The target was the anti-sigma factor antagonist from Desulfatirhabdium butyrativorans.

Target sequence: MRIDTRKSDDLLIITPLDNRIDASIAPDFKGHMLNWIHEGNSRILLDLYHVEFIDSSGLSVLVSTLKALAGRGELMLCSICETVMNLFRLTRMDRIFKIYPSVEEALKVIKENHQKE

Starting binder sequence: SEEEEEEEEEEERLEILVDLLISLGKRKQKIERNMATSRKDDKDKKKVKLLKKLIDELQEIIDEFAEDEDQ

A model of the two together, with the target as the first chain:
Amino acid sequence: MRIDTRKSDDLLIITPLDNRIDASIAPDFKGHMLNWIHEGNSRILLDLYHVEFIDSSGLSVLVSTLKALAGRGELMLCSICETVMNLFRLTRMDRIFKIYPSVEEALKVIKENHQKE
Amino acid sequence: SEEEEEEEEEEERLEILVDLLISLGKRKQKIERNMATSRKDDKDKKKVKLLKKLIDELQEIIDEFAEDEDQ
Repeated sequence: MRIDTRKSDDLLIITPLDNRIDASIAPDFKGHMLNWIHEGNSRILLDLYHVEFIDSSGLSVLVSTLKALAGRGELMLCSICETVMNLFRLTRMDRIFKIYPSVEEALKVIKENHQKE
Repeated sequence: SEEEEEEEEEEERLEILVDLLISLGKRKQKIERNMATSRKDDKDKKKVKLLKKLIDELQEIIDEFAEDEDQ
């Protein structure tokens, strides 16, 4: 799968470029996420701007990522389209992930928290 | 290795749980749409309430899975 990354302070911003996160690419996606966590990235913003579809394999990767960061970091999501957001609502996943409307909104909140530190 | 096999089994169970959660959610949504477009039926209300409870319980299992590395 194709992925852009950039870093802002201690935040790793990950932007998948594929339109679908499904069983065909989920193992590759999981491998990348776990590698970034093992490299010491504990604050991750996943920008789903290009993603138009996620299935149970894709959702399972997100839950596994949340588990890998439990107690030592955080996973934040943004730019979720309505089709994928409906899946999140349907499954209650919208209640366990920190979701922002856009990268800009996420960065605004993150920078405000950093300044208050 | 045994650790790799345990992780693969755990991930398979997680994917099964998430897939079941999606199925139950879609079923609940379909019944809710039918209730909005047809006459009300108490059985449909009870089915929706049951599905909501099952979805909540499954999500709690997934939450426990996602929470814990060190108990």

All structures and binding outcomes described here were computed rather than measured.

The first candidate carried Glu15→His in the binder's first helix, where the glutamate lay against target Ser57 and hydrogen-bonded to it. It was likely on par with the parent sequence, which was retained. Histidine bonded to both Ser56 and Ser57 of the target, suggesting that an acid was not required here.

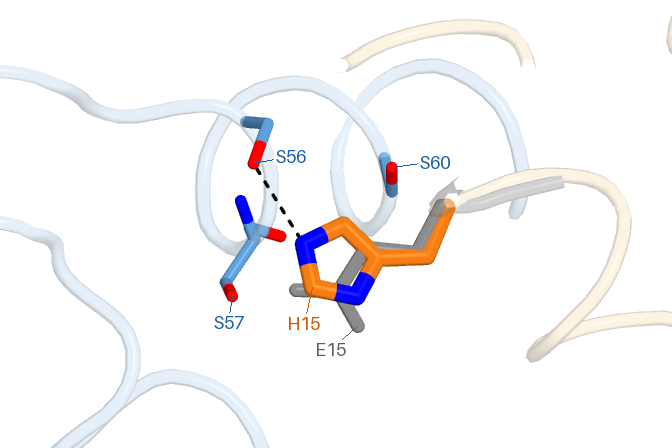
Glu15→His beside target Ser56, Ser57 and Ser60, with the old side chain gray, the new one orange and target residues blue. Here and below, any dashes link polar atoms that lie close in one sampled model; the description keeps to bonds found in a majority of the models.

Phe65→Ala removed a second-helix ring that rested on target Val63 and Lys67. Predicted affinity went down, and no reliable pose emerged. A methyl group probably could not cover the same nonpolar surface.

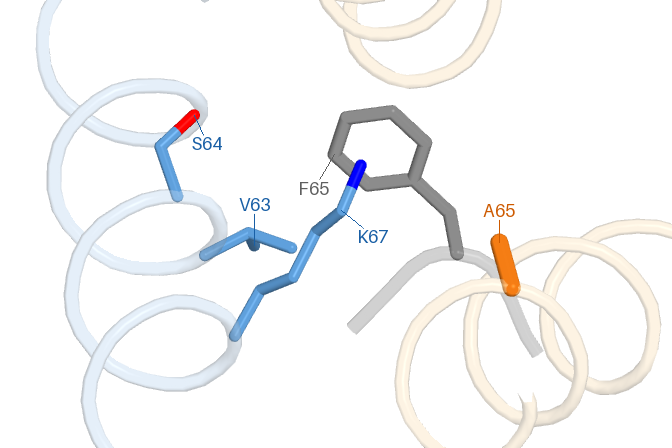
Phe65→Ala near target Val63, Ser64 and Lys67.

Glu15→Leu, Leu21→Phe and Ile22→Val were combined in the first helix. The original residues contacted target Ser57, Thr91, and the Ser56/Leu87/Thr91 patch, respectively. The changes greatly decreased predicted affinity and left the pose uncertain. A lost hydrogen bond, a bulky ring or a shortened branch could each have contributed.

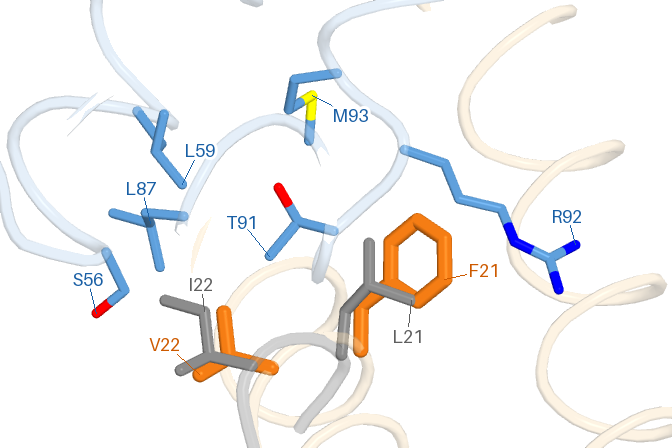
Leu21→Phe and Ile22→Val near target Ser56, Leu87 and Thr91.

Glu10→Asp, Glu15→Met and Leu21→Arg replaced a salt bridge to target Lys67, the bond to target Ser57 and the contact with target Thr91. This candidate was expected to bind far worse and could not be placed reliably. Shortened reach, lost polarity and added charge were all possible causes.

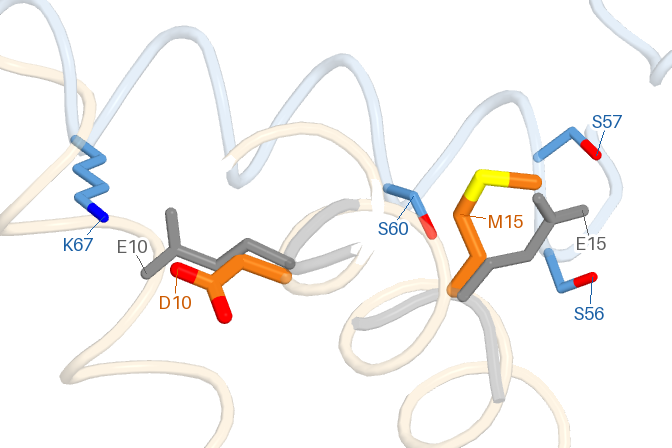
Glu10→Asp and Glu15→Met, overlaid on the parent pose, near target Ser57 and Lys67.

Leu21→Asp changed only the leucine lying against target Thr91. The result was likely a much poorer binder, again without a dependable pose. The site appeared to need nonpolar packing, and the loss of leucine may also have harmed the two preceding candidates.

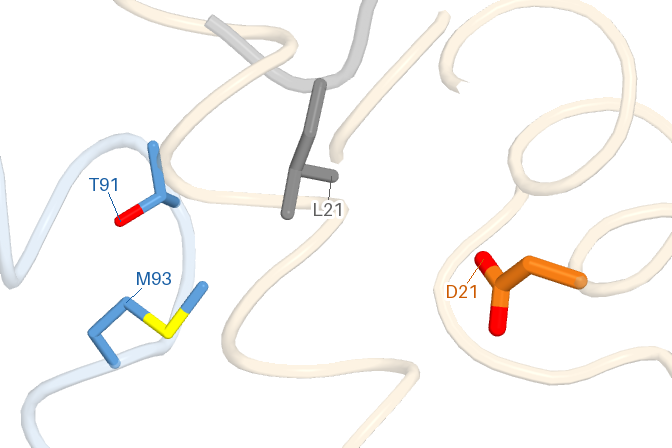
Leu21→Asp, overlaid on the parent pose, near target Thr91 and Met93.

Asp68→Thr altered a residue in the binder's tail that only grazed target Lys67. Predicted affinity went up, and this candidate became the parent sequence. Threonine made no persistent target contact, so the contacts did not explain the gain.

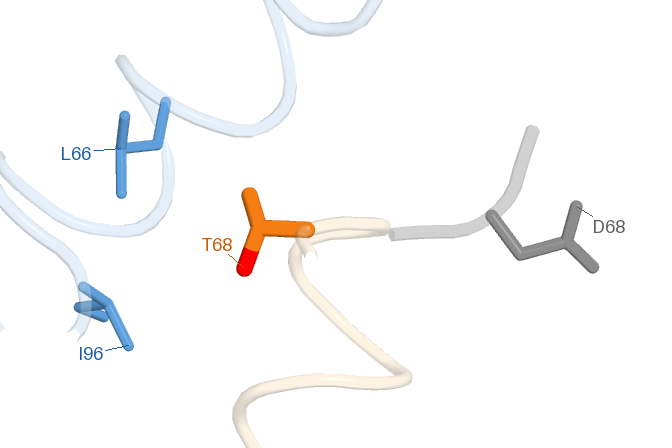
Asp68→Thr, with the old binder overlaid on the new pose, near target Leu66 and Ile96.

Phe65→Leu replaced the ring resting on target Lys67, while Asp70→Ser changed a tail residue with no stable contact. The pair decreased predicted affinity. Leucine scarcely reached Lys67 and serine stayed unengaged. As with alanine, the smaller side chain at position 65 probably provided too little surface.

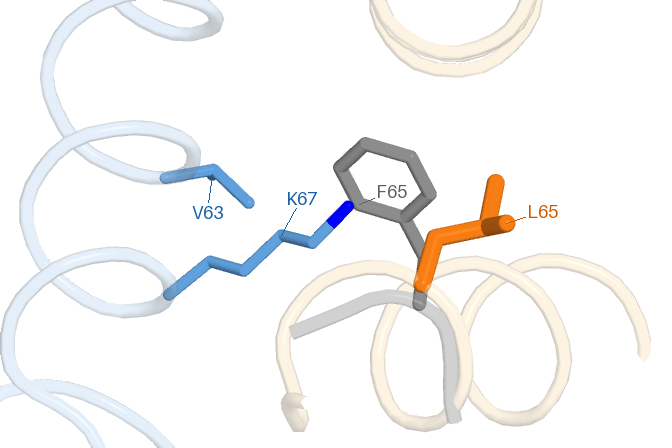
Phe65→Leu near target Val63 and Lys67.

The next candidate combined Glu11→Ile, Gly25→Pro and Gln71→Leu. Glu11 formed a salt bridge with target Lys30, Gly25 brushed target Leu90, and Gln71 had no regular partner. It was expected to bind no differently and was not kept. In a shifted pose, Ile11 met target Ser60, Val63 and Lys67, Leu71 met target Leu66, and Pro25 had no lasting contact. The new packing may have offset the loss of the salt bridge and several first-helix contacts.

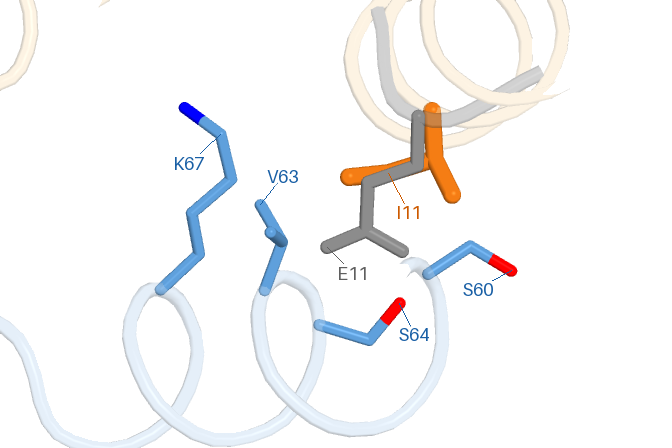
Glu11→Ile, with the old binder overlaid on the new pose, near target Ser60, Val63 and Lys67.

Glu11→Arg reversed the charge paired with target Lys30, giving what was likely a poorer binder than the parent sequence. Arginine lay close to the lysine, presumably turning attraction into repulsion.

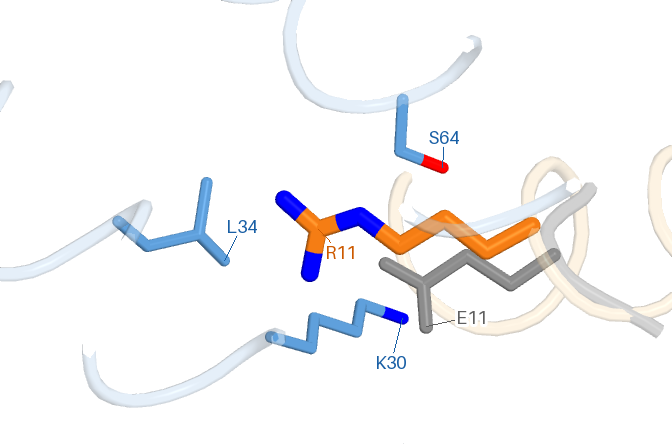
Glu11→Arg near target Lys30, Leu34 and Ser64.

Ile22→Tyr was paired with Asp70→Gln. The isoleucine sat against target Ser56, Leu59, Leu87 and Thr91, whereas the aspartate was free. Predicted affinity fell. Tyrosine kept only Ser56 and Leu87, glutamine remained free, and binder Glu15 lost target Ser57. Although binder Glu67 gained a salt bridge to target Lys67, the ring probably fitted its site less well than isoleucine.

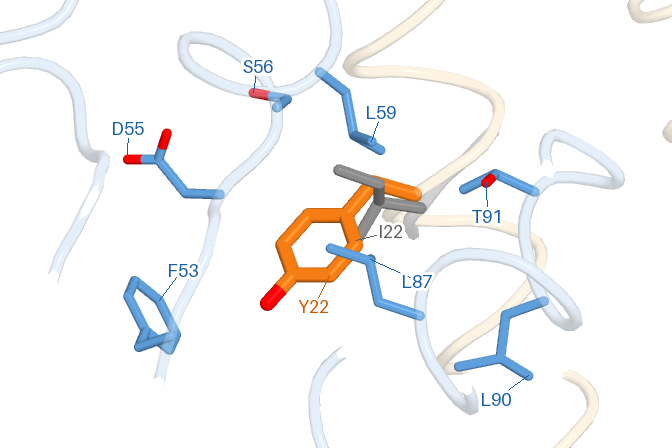
Ile22→Tyr near target Ser56, Leu59, Leu87 and Thr91.

Val18→Leu, Glu60→Ala and Glu69→Pro were introduced together. Of the original residues, only Val18 consistently touched the target, at Ser56 and Leu59. The changes increased predicted affinity, and all three entered the parent sequence. Leu18 additionally reached target Ser60 and Met93, Pro69 met target Ala70, and Ala60 stayed unengaged. Binder Phe65 and Thr68 gained backbone hydrogen bonds to target Lys67, while binder Glu10 lost its salt bridge and Glu15 its hydrogen bond. Fuller packing by leucine was a plausible cause, but it was not tested alone.

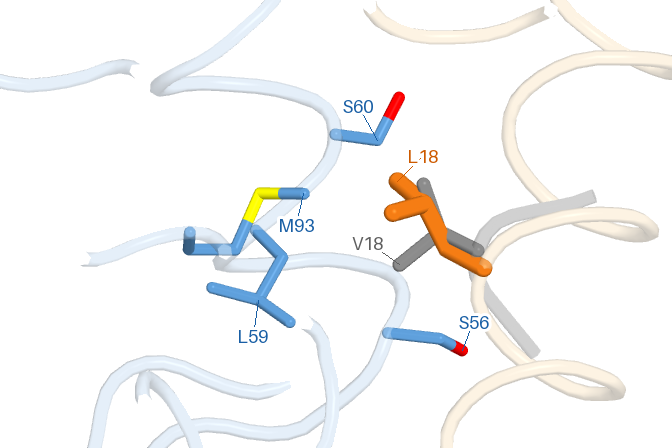
Val18→Leu near target Ser56, Leu59, Ser60 and Met93.

Glu11→Asp shortened the partner of target Lys30, and Asp19→Asn neutralized a residue hydrogen-bonded to target Ser56. This candidate was expected to bind worse. The salt bridge survived and binder Glu15 regained its bond to target Ser57, but Asp11 no longer packed against Lys30 and Asn19 touched Ser56 without bonding. Either loss could have been responsible.

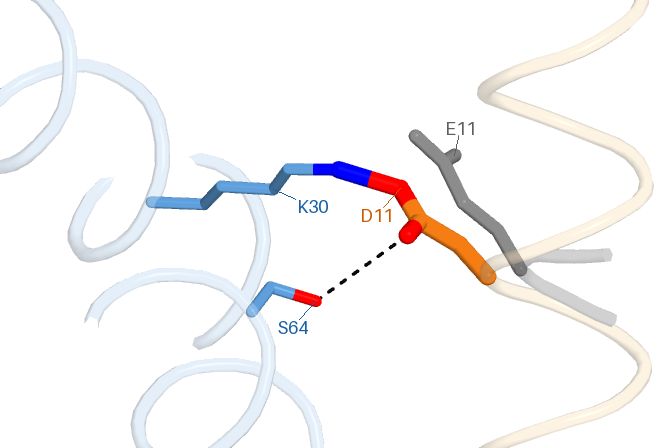
Glu11→Asp near target Lys30 and Ser64.

Leu18→Tyr enlarged the residue contacting target Ser56, Leu59, Ser60 and Met93, while Lys52→Gln removed a positive charge near target Arg92. The result was likely a far poorer binder, with no trustworthy pose. Since relieving repulsion should help, crowding by tyrosine was the more probable cause.

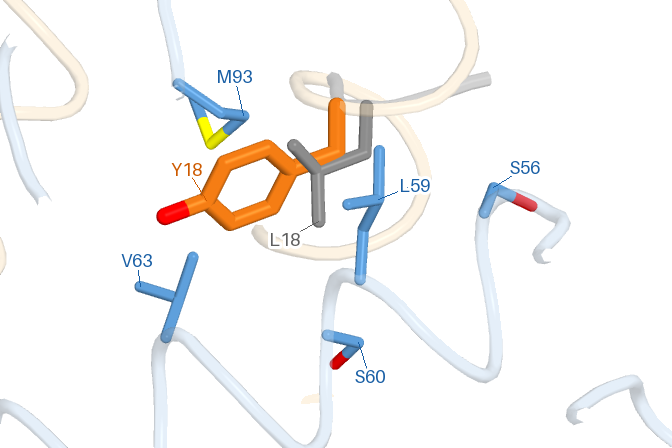
Leu18→Tyr, overlaid on the parent pose, near target Ser56, Leu59, Ser60 and Met93.

Asp19→Tyr replaced the hydrogen-bond partner of target Ser56, and Ile62→Ser replaced a residue in light contact with target Val63, Met93 and Ile96. Predicted affinity declined. The binder adopted a different pose, with Tyr19 on target Ile96 and Ser62 disengaged, suggesting that one or both original residues had helped to orient it.

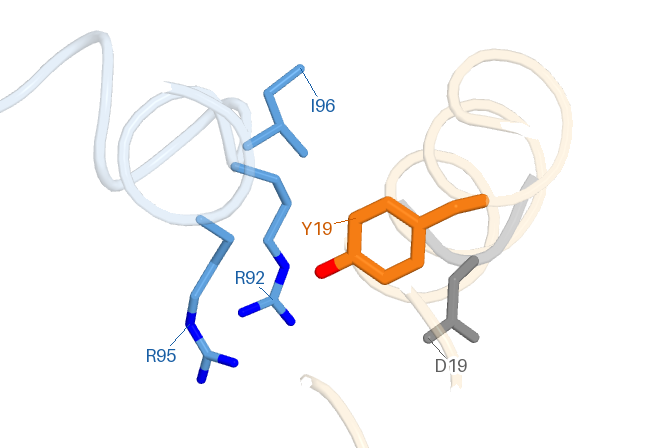
Asp19→Tyr, with the old binder overlaid on the new pose, near target Arg92, Arg95 and Ile96.

Asp19→Arg, Leu21→Ser and Thr68→Gln changed residues contacting target Ser56, Thr91 and, through a backbone bond, Lys67, respectively. They sharply decreased predicted affinity, and the pose was unresolved. This agreed with a need for nonpolar packing at position 21, although the other substitutions may have contributed.

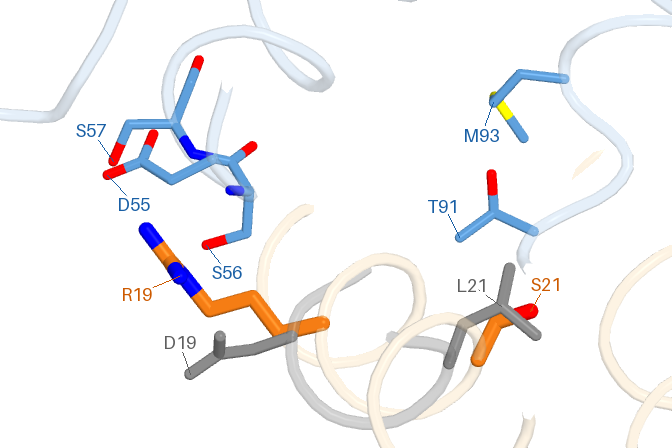
Asp19→Arg and Leu21→Ser, overlaid on the parent pose, near target Ser56 and Thr91.

Leu14→Tyr and Leu18→Asn replaced leucines one helical turn apart, which together covered target Ser56, Leu59, Ser60, Val63 and Met93. The candidate was expected to bind much worse and had no convincing pose. A larger ring and a polar amide probably disrupted this close-fitting, nonpolar contact.

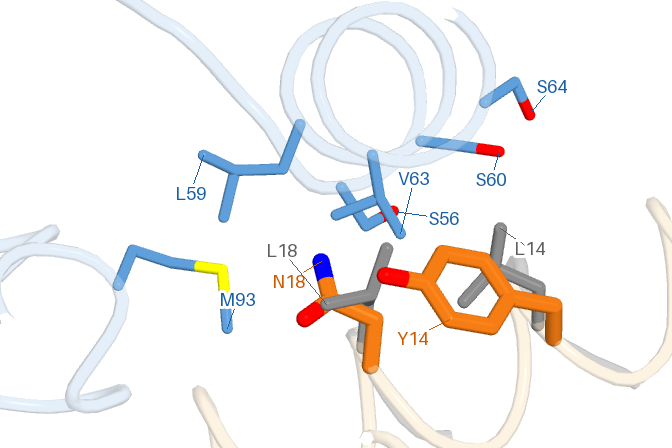
Leu14→Tyr and Leu18→Asn, overlaid on the parent pose, near target Leu59, Ser60 and Val63.

Leu14→Arg, Ile62→His and Glu67→Arg were then combined. Leu14 lay on target Ser60 and Val63, Ile62 skimmed target Val63, Met93 and Ile96, and Glu67 grazed target Ala70. This was likely a far poorer binder, and its placement was uncertain. Arginine at position 14 may have put charge against Val63 and near target Lys30, but its effect was not isolated.

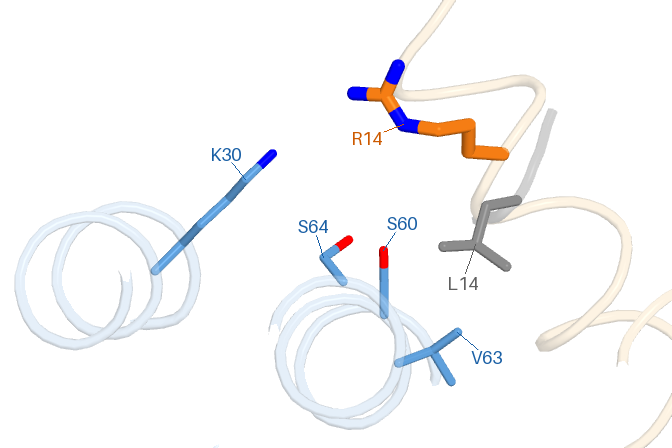
Leu14→Arg, overlaid on the parent pose, near target Lys30, Ser60 and Val63.

Asp56→Glu lengthened a second-helix acid that formed a salt bridge with target Arg92. Predicted affinity stayed about the same, and the parent sequence was retained. Glutamate held no stable contact, but binder Lys52 also no longer lay near Arg92, so lost attraction and lost repulsion may have balanced.

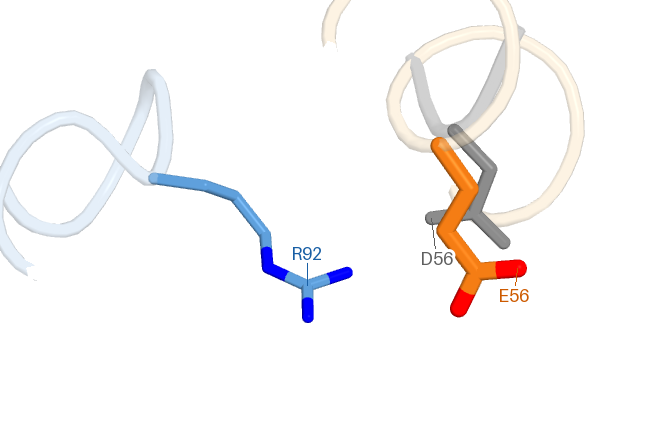
Asp56→Glu near target Arg92.

Ile55→Val and Gln59→Ala shrank two second-helix residues facing target Arg92, which the isoleucine grazed and the glutamine leaned against. The pair greatly increased predicted affinity and was kept. Both new residues packed against Arg92, suggesting that smaller side chains allowed a closer fit, though neither was tested alone. Binder Glu15 regained its bond to target Ser57, and binder Lys26 replaced Gln29 on target Leu90. Binder Lys28 also approached the like-charged Arg92.

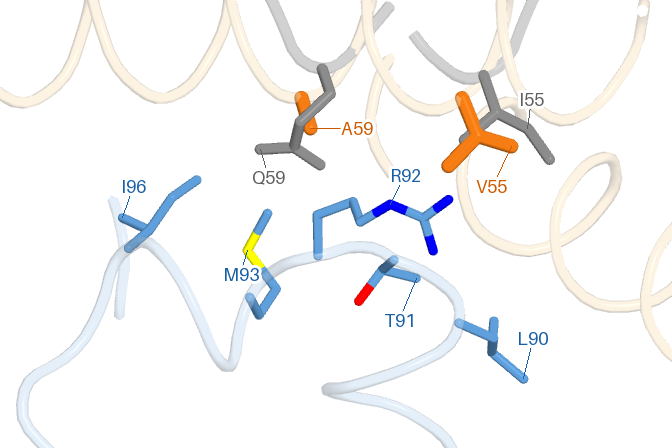
Ile55→Val and Gln59→Ala near target Leu90, Thr91, Arg92 and Met93.

This candidate was the best overall, with a confidently modelled interface and far better predicted binding than the starting design. It carried Val18→Leu, Ile55→Val, Gln59→Ala, Glu60→Ala, Asp68→Thr and Glu69→Pro.

Final binder sequence: SEEEEEEEEEEERLEILLDLLISLGKRKQKIERNMATSRKDDKDKKKVKLLKKLVDELAAIIDEFAETPDQ

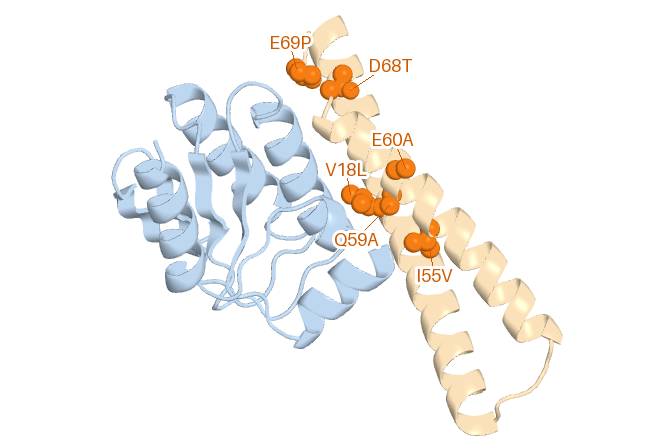
The final complex, with the target pale blue, the binder pale orange and side chains differing from the start as orange spheres.

Overall, the predictions favored an aliphatic stripe of binder Leu14, Leu18, Leu21 and Ile22 against target Ser56, Leu59, Ser60, Val63, Leu87 and Thr91. Candidates with aromatic, polar or charged residues in this stripe all had lower predicted affinity, although only Leu21→Asp was tested alone. On the second helix, the predictions favored the Phe65 ring over smaller groups against target Val63 and Lys67, and the compact Val55/Ala59 pair against target Arg92.

Around this core, they favored glutamate at binder position 11 for target Lys30, where positive charge was best avoided. Hydrogen-bonding residues at binder positions 15 (glutamate or histidine) and 19 (aspartate) suited target Ser56 and Ser57. The salt bridge from binder Asp56 to target Arg92 appeared dispensable, while threonine was favored over aspartate at binder position 68 for reasons the contacts left unclear.